The surface this binder covers is a patch of helix and neighbouring loops, mostly near the C-terminal end of a LuxR C-terminal-related transcriptional regulator from Actinomycetes. The binder is a nanobody (VHH). All structures and binding effects described here are predictions, and none has been measured.

Target sequence: MSTNSRTASLDAPALSPRERQIMIEWILSDRKSDVCGKLHIAPGTMNSHLSRIREKYDRVGRPAPTKAALLARALQDGYLDLHQL

Starting nanobody: QVKLEESGGGLVQAGGSLRLSCAASGRTFSIFFVGWFRQTPGKERELVAAILMENDTTHYADSVKGRFTISRDNAKSTVYLQMNSLKPEDTAVYYCAALLRGSPQFYWGPGTQVTVSS

A model of the two together, with the target as the first chain:
């Protein structure tokens, strides 16, 4: 293997549209229960998605262990659009 | 590089007001996002208010909406947090944080203590 053909942008994790939505809502909420209520999901489902999001970022070498780190990742990757707030 | 320094914290009675300042120096033209975070012992820092430098779009945590206002003064490279109707639950160390274009991480100030007594 002669070269790694990564794009010019940062290595982005392969987040599903739902994972992306949950990530953004979590970043901008005080409590997980508020996200669960807004998105009509069970707490176990939310925790599973957050765990999967964290795994996907770990896999691309960009760990996001805290909410502040997730915010940085979302802004960096263009997932967060402040016009929607 | 950017350096951030918070000021304006202190002790205030419930129902009172404080204005926090976040002064930025260095490569301030690269800052595209500033947020105020707060932290109580044993918890992660939580976002309180944020401003996008491009168009002054703002965001507030539900717990502070209607009471806190984020703003900026372009001439002074300073972002403010006006905190009104303060509650004991607002007691925390308040940090400002900036994200620069081309940088993968937040630059943080050292923090300023806000204590709201009942």
């Amino acid at each position: 293997m002669s070269t790694n053909s990564r794009t010019a942008s940062l290595d982005a994790p392969a987040l599903s549209p739902r994972e992306r939505q949950i990530m953004i809502e979590w970043i901008l909420s005080d409590r997980k229960s508020d996200v669960c209520g807004k998105l009509h999901i069970a707490p176990g489902t939310m925790n599973s998605h957050l765990s999967r999001i964290r795994e996907k970022y770990d896999r691309v070498g960009r760990p996001a262990p805290t909410k502040a780190a997730l915010l940085a990742r979302a802004l960096q990757d263009g997932y967060l659009d402040l016009h929607q707030l | 590089q950017v350096k951030l320094e918070e000021s304006g914290g202190g002790l205030v009675q419930a129902g009172g007001s404080l204005r926090l300042s976040c002064a930025a120096s260095g490569r301030t033209f690269s800052i595209f996002f500033v947020g105020w975070f707060r932290q109580t012992p044993g918890k992660e820092r939580e976002l309180v208010a944020a401003i996008l430098m491009e168009n002054d779009t703002t965001h507030y945590a539900d717990s502070v909406k209607g009471r806190f206002t984020i703003s900026r003064d372009n001439a002074k490279s300073t972002v403010y947090l006006q905190m009104n109707s303060l509650k004991p639950e607002d007691t925390a160390v308040y940090y400002c944080a900036a994200l620069l274009r081309g940088s993968p991480q937040f630059y943080w100030g050292p923090g300023t203590q806000v204590t709201v007594s009942s």

On the target, the patch includes the helical residues A68, A69, L71, A72, R73, L75 and Q76, along with the loop residues D30, T66 and L82. Numbering runs sequentially along each chain and follows no antibody scheme. Each trial is compared with the template, meaning the best design so far. The first template is the starting nanobody, which has no reliable predicted pose on the target.

Problem: What happens when L99F and P104V are made together in the nanobody's CDR3?

Solution: The pair ranks worse. One replacement adds an aromatic ring and the other frees the backbone from proline's constraint, but the binder still finds no dependable pose. There are no contacts to explain the decline.

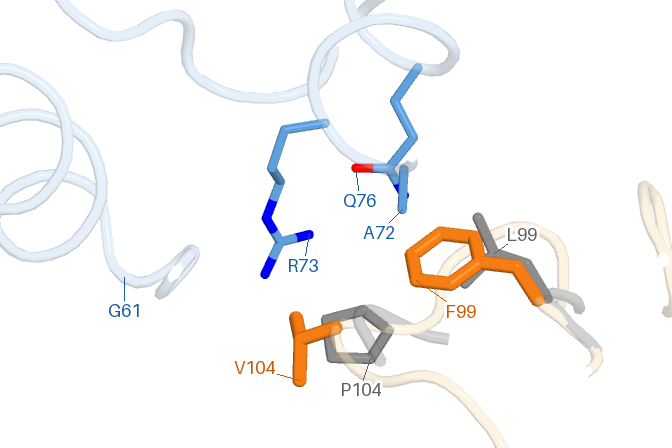
L99F and P104V near target A72, R73 and Q76, with the old binder overlaid on the new pose, old side chains in gray, new ones in orange and target residues in blue. Throughout, dashed lines are the polar contacts of just the one model drawn; only those that persist from model to model count as bonds in the text.

Problem: How does the binder respond to F33D in CDR1 with H59V in CDR2?

Solution: This is predicted to be damaging. Both positions lose a ring, and position 33 gains a negative charge. With the pose uncertain before and after, neither replacement can be singled out.

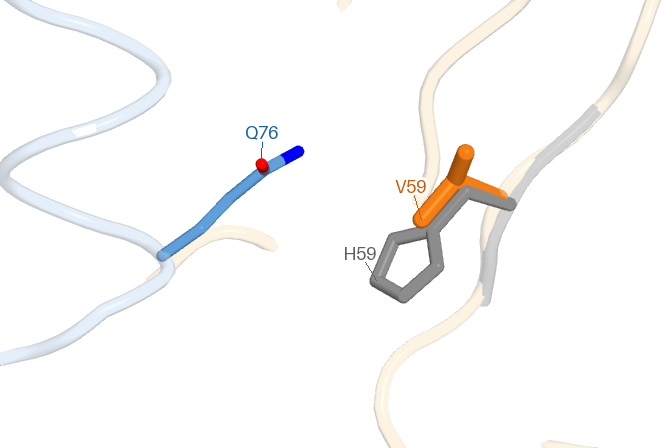
H59V beside target Q76, with the old binder overlaid on the new pose.

Problem: What about F33V in CDR1 with T57S in CDR2?

Solution: The variant ranks worse than the template. Valine keeps position 33 hydrophobic and serine keeps the hydroxyl at 57, but both are smaller than what they replace. No trustworthy pose emerges.

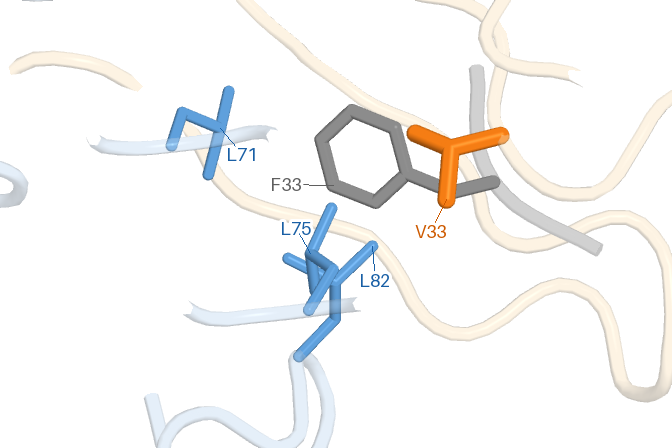
F33V with target L71, L75 and L82.

Problem: How does F33L fare alongside T57A?

Solution: These replacements are predicted to be damaging, and the binder's placement remains unresolved. Aspartate, valine and leucine at 33 have now all appeared in lower-ranked designs. That may reflect a need for the ring, although each came with another replacement.

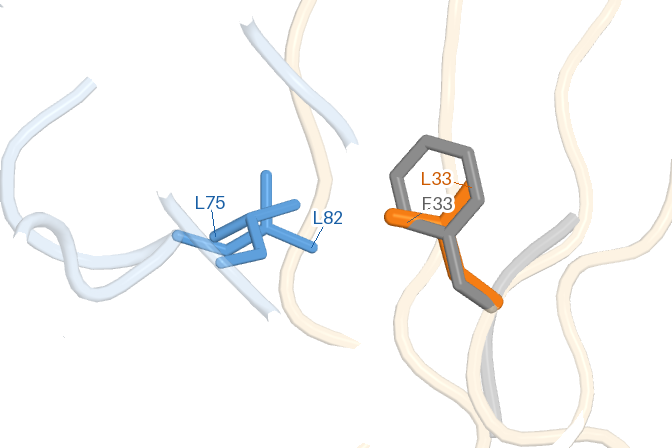
F33L near target L75 and L82, with the old binder overlaid on the new pose.

Problem: What follows from L52F and N55D, both in CDR2?

Solution: The design ranks worse. The loop gains aromatic bulk and a negative charge without settling on the target, so the structure offers no explanation.

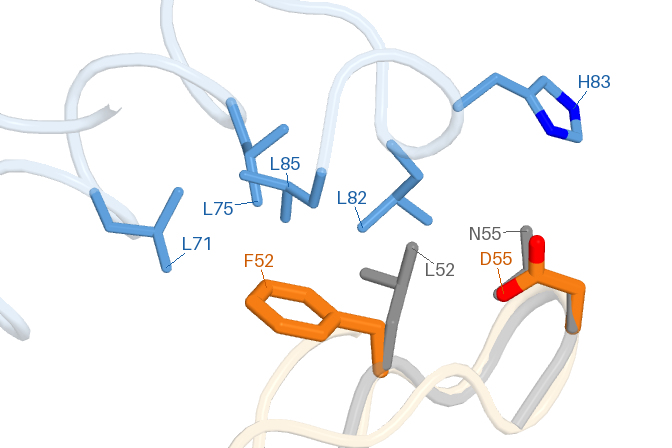
L52F and N55D near target L75, L82 and H83, with the old binder overlaid on the new pose.

Problem: What if F33V in CDR1 is combined with L52F in CDR2?

Solution: The prediction is that this combination is damaging. It effectively moves a phenyl ring from one loop to the other, and the pose stays uncertain. The starting nanobody remains the template.

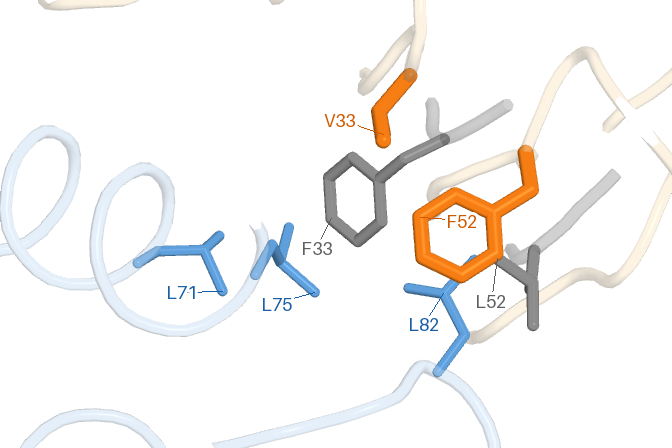
F33V and L52F with target L71, L75 and L82.

Problem: What do Q105D and F106Y do at the end of CDR3?

Solution: They rank better, and both are carried into a new template. The binder now has a credible pose, in which Y106 rests against target A68, A69 and A72 while D105 only grazes target Q76. Alanines leave a helix surface low and open, which plausibly suits a broad ring. However, phenylalanine also had a ring, and the two replacements arrive together, so neither earns the credit alone.

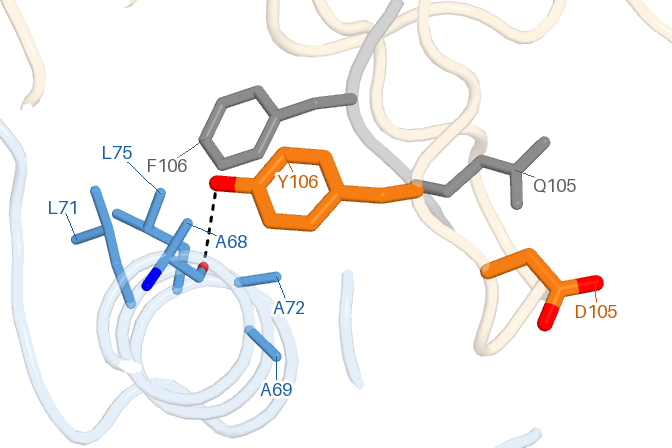
Q105D and F106Y beside target A68, A69, L71, A72 and L75.

Problem: How does this template take L52F in CDR2 with L99V in CDR3?

Solution: The pair is predicted to be tolerated, ranking about level, and the template is unchanged. Binder L52 lay against target L82, and F52 also reaches L75 and L85. V99 keeps the leucine's contacts with target A72 and L75 and adds Q76, which also gains a hydrogen bond with the backbone of binder D105. Meanwhile, binder A50 and H59 lose touch with target L82, so the gains and losses may simply cancel.

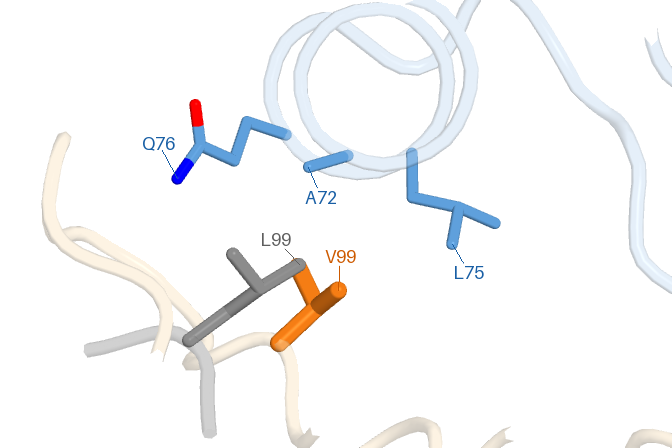
L99V with target A72, L75 and Q76.

Problem: What is the effect of L99Q and S103W in CDR3?

Solution: The variant ranks far worse. In the template, L99 sits against target A72 and L75, and the backbone of S103 hydrogen-bonds to target Q76. Afterwards, no reliable pose remains. A polar amide may suit that hydrophobic spot poorly, or tryptophan may be too bulky for the loop's arrangement.

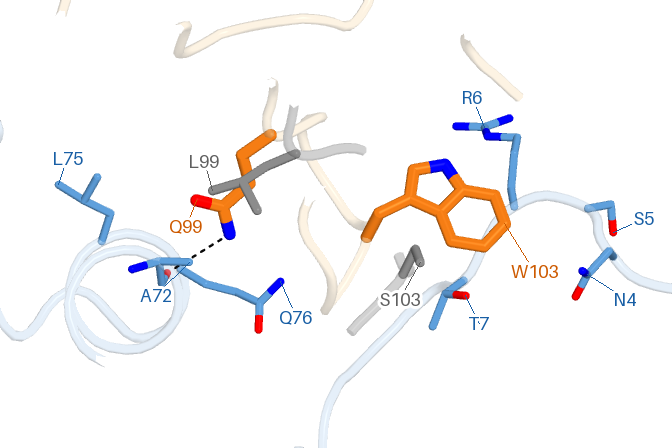
L99Q and S103W with target N4 through T7, A72, L75 and Q76.

Problem: What does H59M do on its own in CDR2?

Solution: It is predicted to be damaging. The histidine leans on target L82 and L85, whereas the methionine variant cannot be placed with confidence. Methionine might seem a natural partner for leucines, so the result suggests that histidine's flat shape or polarity matters here.

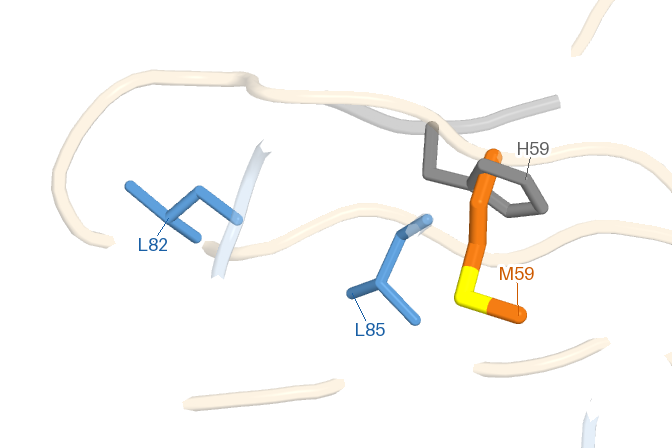
H59M beside target L82 and L85.

Problem: What comes of A50M in CDR2 together with P104A in CDR3?

Solution: The design ranks far better and becomes the template, keeping both replacements. A50 touched target L82, and the longer M50 spans L71 as well. P104 lay against target L10 and R62, with a backbone hydrogen bond to R73, while A104 nestles against target A72 and R73.

The pose also shifts. Binder F33 and framework L47 now meet target L71, and framework E44 meets target T66. In exchange, binder L99 leaves target L75, binder W108 leaves target A68, and the backbone bond from S103 to target Q76 disappears. A hydrophobic cluster around target L71 is a plausible source of the gain, though the release of proline's constraint could matter too.

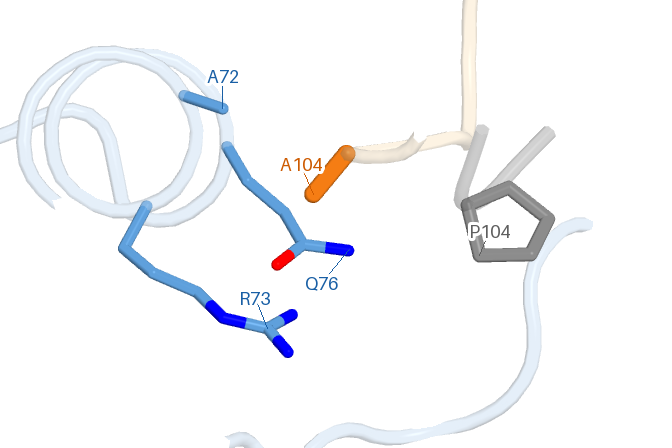
P104A with target A72, R73 and Q76, with the old binder overlaid on the new pose.

Problem: Where do T57I in CDR2 and G102L in CDR3 leave the design?

Solution: It ranks far worse. Locally, little looks amiss: I57 keeps threonine's contact with target L82 and adds H83, while L102 brushes target A8 and L10 where glycine brushed Q76. Binder L99 also gains contact with target Q76, and the A104 backbone bonds to target R73.

But binder F33 comes away from target L71. Hydrogen bonds also disappear between binder E44 and the backbone of target K67, and between the backbone of binder D62 and target D30. The added bulk, or the loss of glycine's flexibility, may disturb the wider fit.

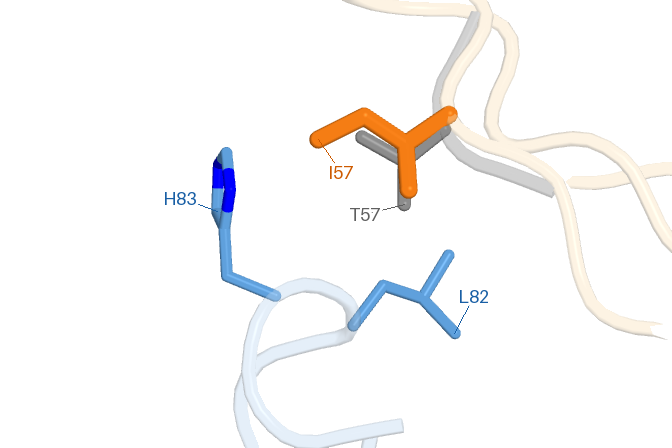
T57I beside target L82 and H83, with the old binder overlaid on the new pose.

Problem: How do F33I in CDR1 and L99P in CDR3 compare with the template?

Solution: They are predicted to be severely damaging. F33 bridges target L71 and L75, and L99 touches target A72, but the variant has no dependable pose. Isoleucine may not cover both leucines as a ring does, and proline may distort CDR3. Either could be responsible.

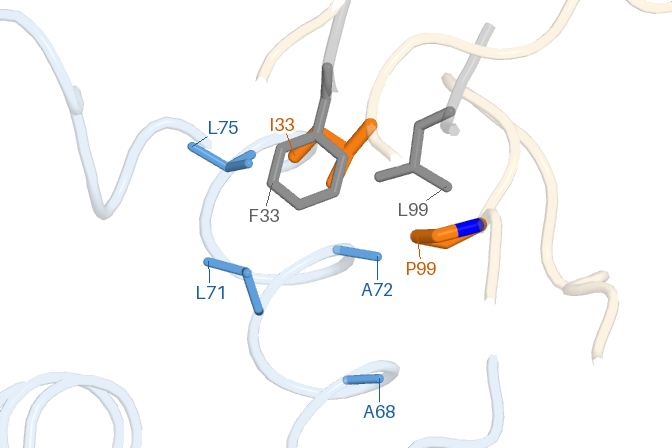
F33I and L99P with target A68, L71, A72 and L75.

Problem: What happens with F32L in CDR1 and L99A in CDR3?

Solution: This pair ranks far worse, and the pose becomes uncertain. In the template, F32 covers target L75 and L99 meets target A72. Both replacements remain nonpolar but are smaller, so they may leave too little surface against the helix.

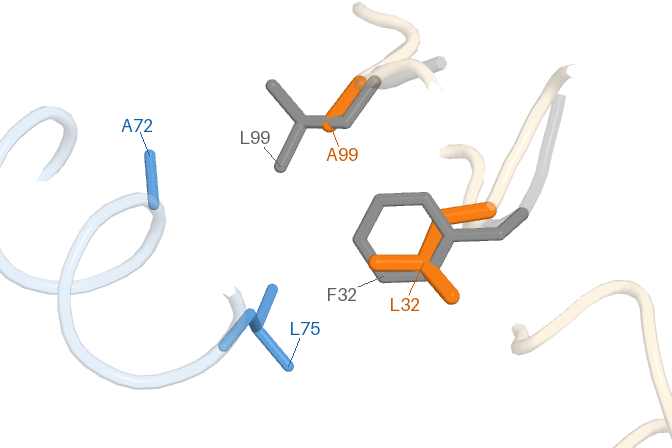
F32L and L99A near target A72 and L75, with the variant overlaid on the template's pose.

Problem: What does L52I alone do in CDR2?

Solution: The replacement is predicted to be highly damaging. L52 rests on target L82, and with isoleucine the binder no longer has a convincing placement. The two side chains are isomers, which points to shape. Branching next to the backbone may fit badly here, which would agree with phenylalanine, unbranched at that point, being tolerated alongside L99V on an earlier template.

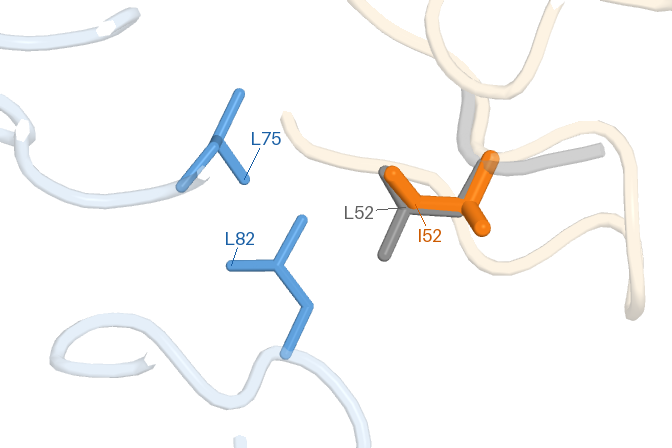
L52I near target L75 and L82, with the variant overlaid on the template's pose.

Problem: What is the result of F32D in CDR1 with N55D in CDR2?

Solution: The design ranks far worse and adopts a different pose. Position 32 moves from target L75 to A68. N55 had touched and hydrogen-bonded to target H83, but D55 has no lasting contact. A charged group is probably a poor substitute for a ring against leucine, although the effects of the two aspartates cannot be separated.

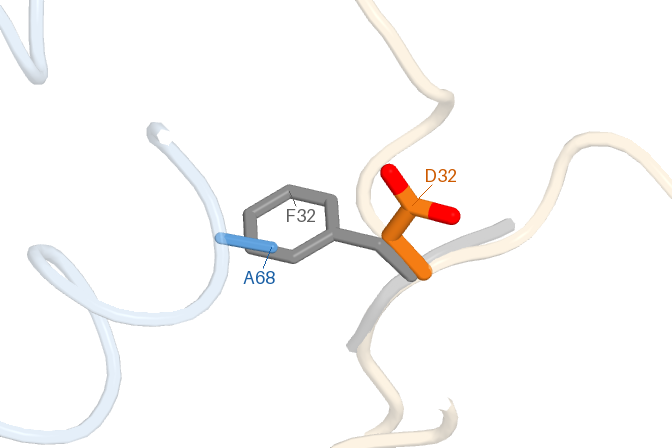
F32D beside target A68, with the old binder overlaid on the new pose.

Problem: What does N55Q do by itself in CDR2?

Solution: It is predicted to be advantageous and joins the template. Surprisingly, Q55 gives up asparagine's packing and hydrogen bond with target H83 and makes no consistent contact of its own. The gains appear in CDR3, where L99 returns to target L75 and the backbones of S103 and A104 hydrogen-bond to target Q76 and R73, respectively, although A104 stops packing against A72 and R73.

Releasing H83 may let the binder settle differently, but the contacts do not show how. D55 lost the same contact in a much poorer design, so release alone is no guarantee.

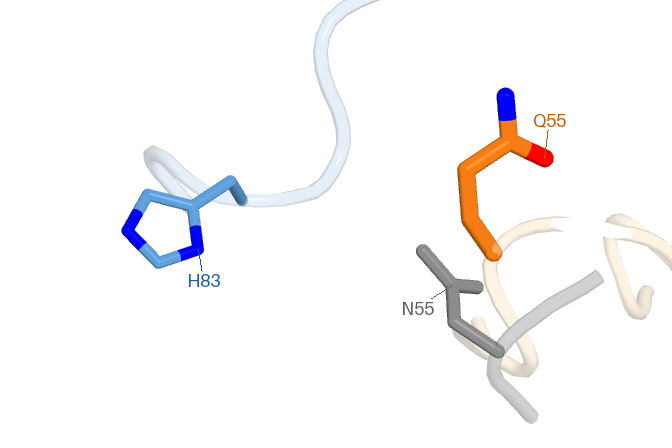
N55Q near target H83.

The best design overall carries A50M, N55Q, P104A, Q105D and F106Y. It ranks far better than the starting nanobody and has a confidently predicted interface.

Final sequence: QVKLEESGGGLVQAGGSLRLSCAASGRTFSIFFVGWFRQTPGKERELVAMILMEQDTTHYADSVKGRFTISRDNAKSTVYLQMNSLKPEDTAVYYCAALLRGSADYYWGPGTQVTVSS

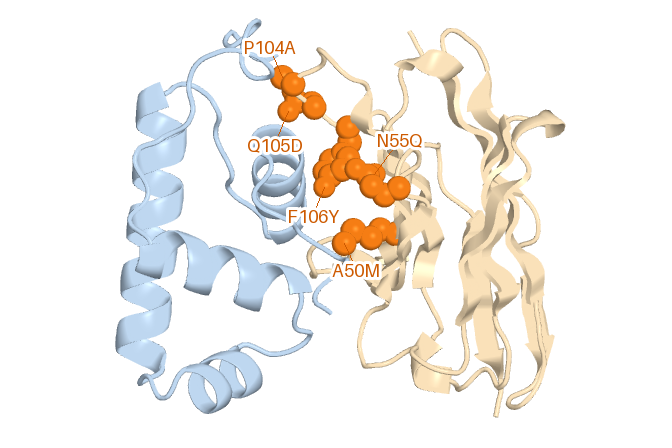
The whole final complex, with the target in pale blue, the binder in pale orange and the side chains that differ from the start as orange spheres.

For this target, the predictions favor a well-fitted hydrophobic cover over L71, L75 and L82. The binder's aromatic F32 and F33 cover target L75, while F33, M50 and framework F37 and L47 surround target L71. Target L82 is met by binder M50, L52, T57 and H59, with the histidine also reaching target L28. Single replacements support leucine over isoleucine at binder position 52 and histidine over methionine at 59.

In CDR3, the favored design places a medium-sized hydrophobic side chain at 99, against target A72 and L75. Y106 lies on target A68 and A72 and hydrogen-bonds to their backbone, and the acidic D105 forms a salt bridge with target R73. The small residues at binder positions 103 and 104 hydrogen-bond through their backbone to target Q76 and, for 104, R73. At the edge, framework E44 touches target T66, and framework D62 and S63 hydrogen-bond to target D30, although binder D62 sits near the like charges of target D30 and D34. Binder position 55 does well with a neutral glutamine and needs no direct contact.

The predictions discourage shrinking or charging the binder's rings at 32 and 33, putting glutamine, proline or alanine at 99, and adding bulk at 57, 102 or 103. Those warnings come from paired replacements, so they are less certain for any one position.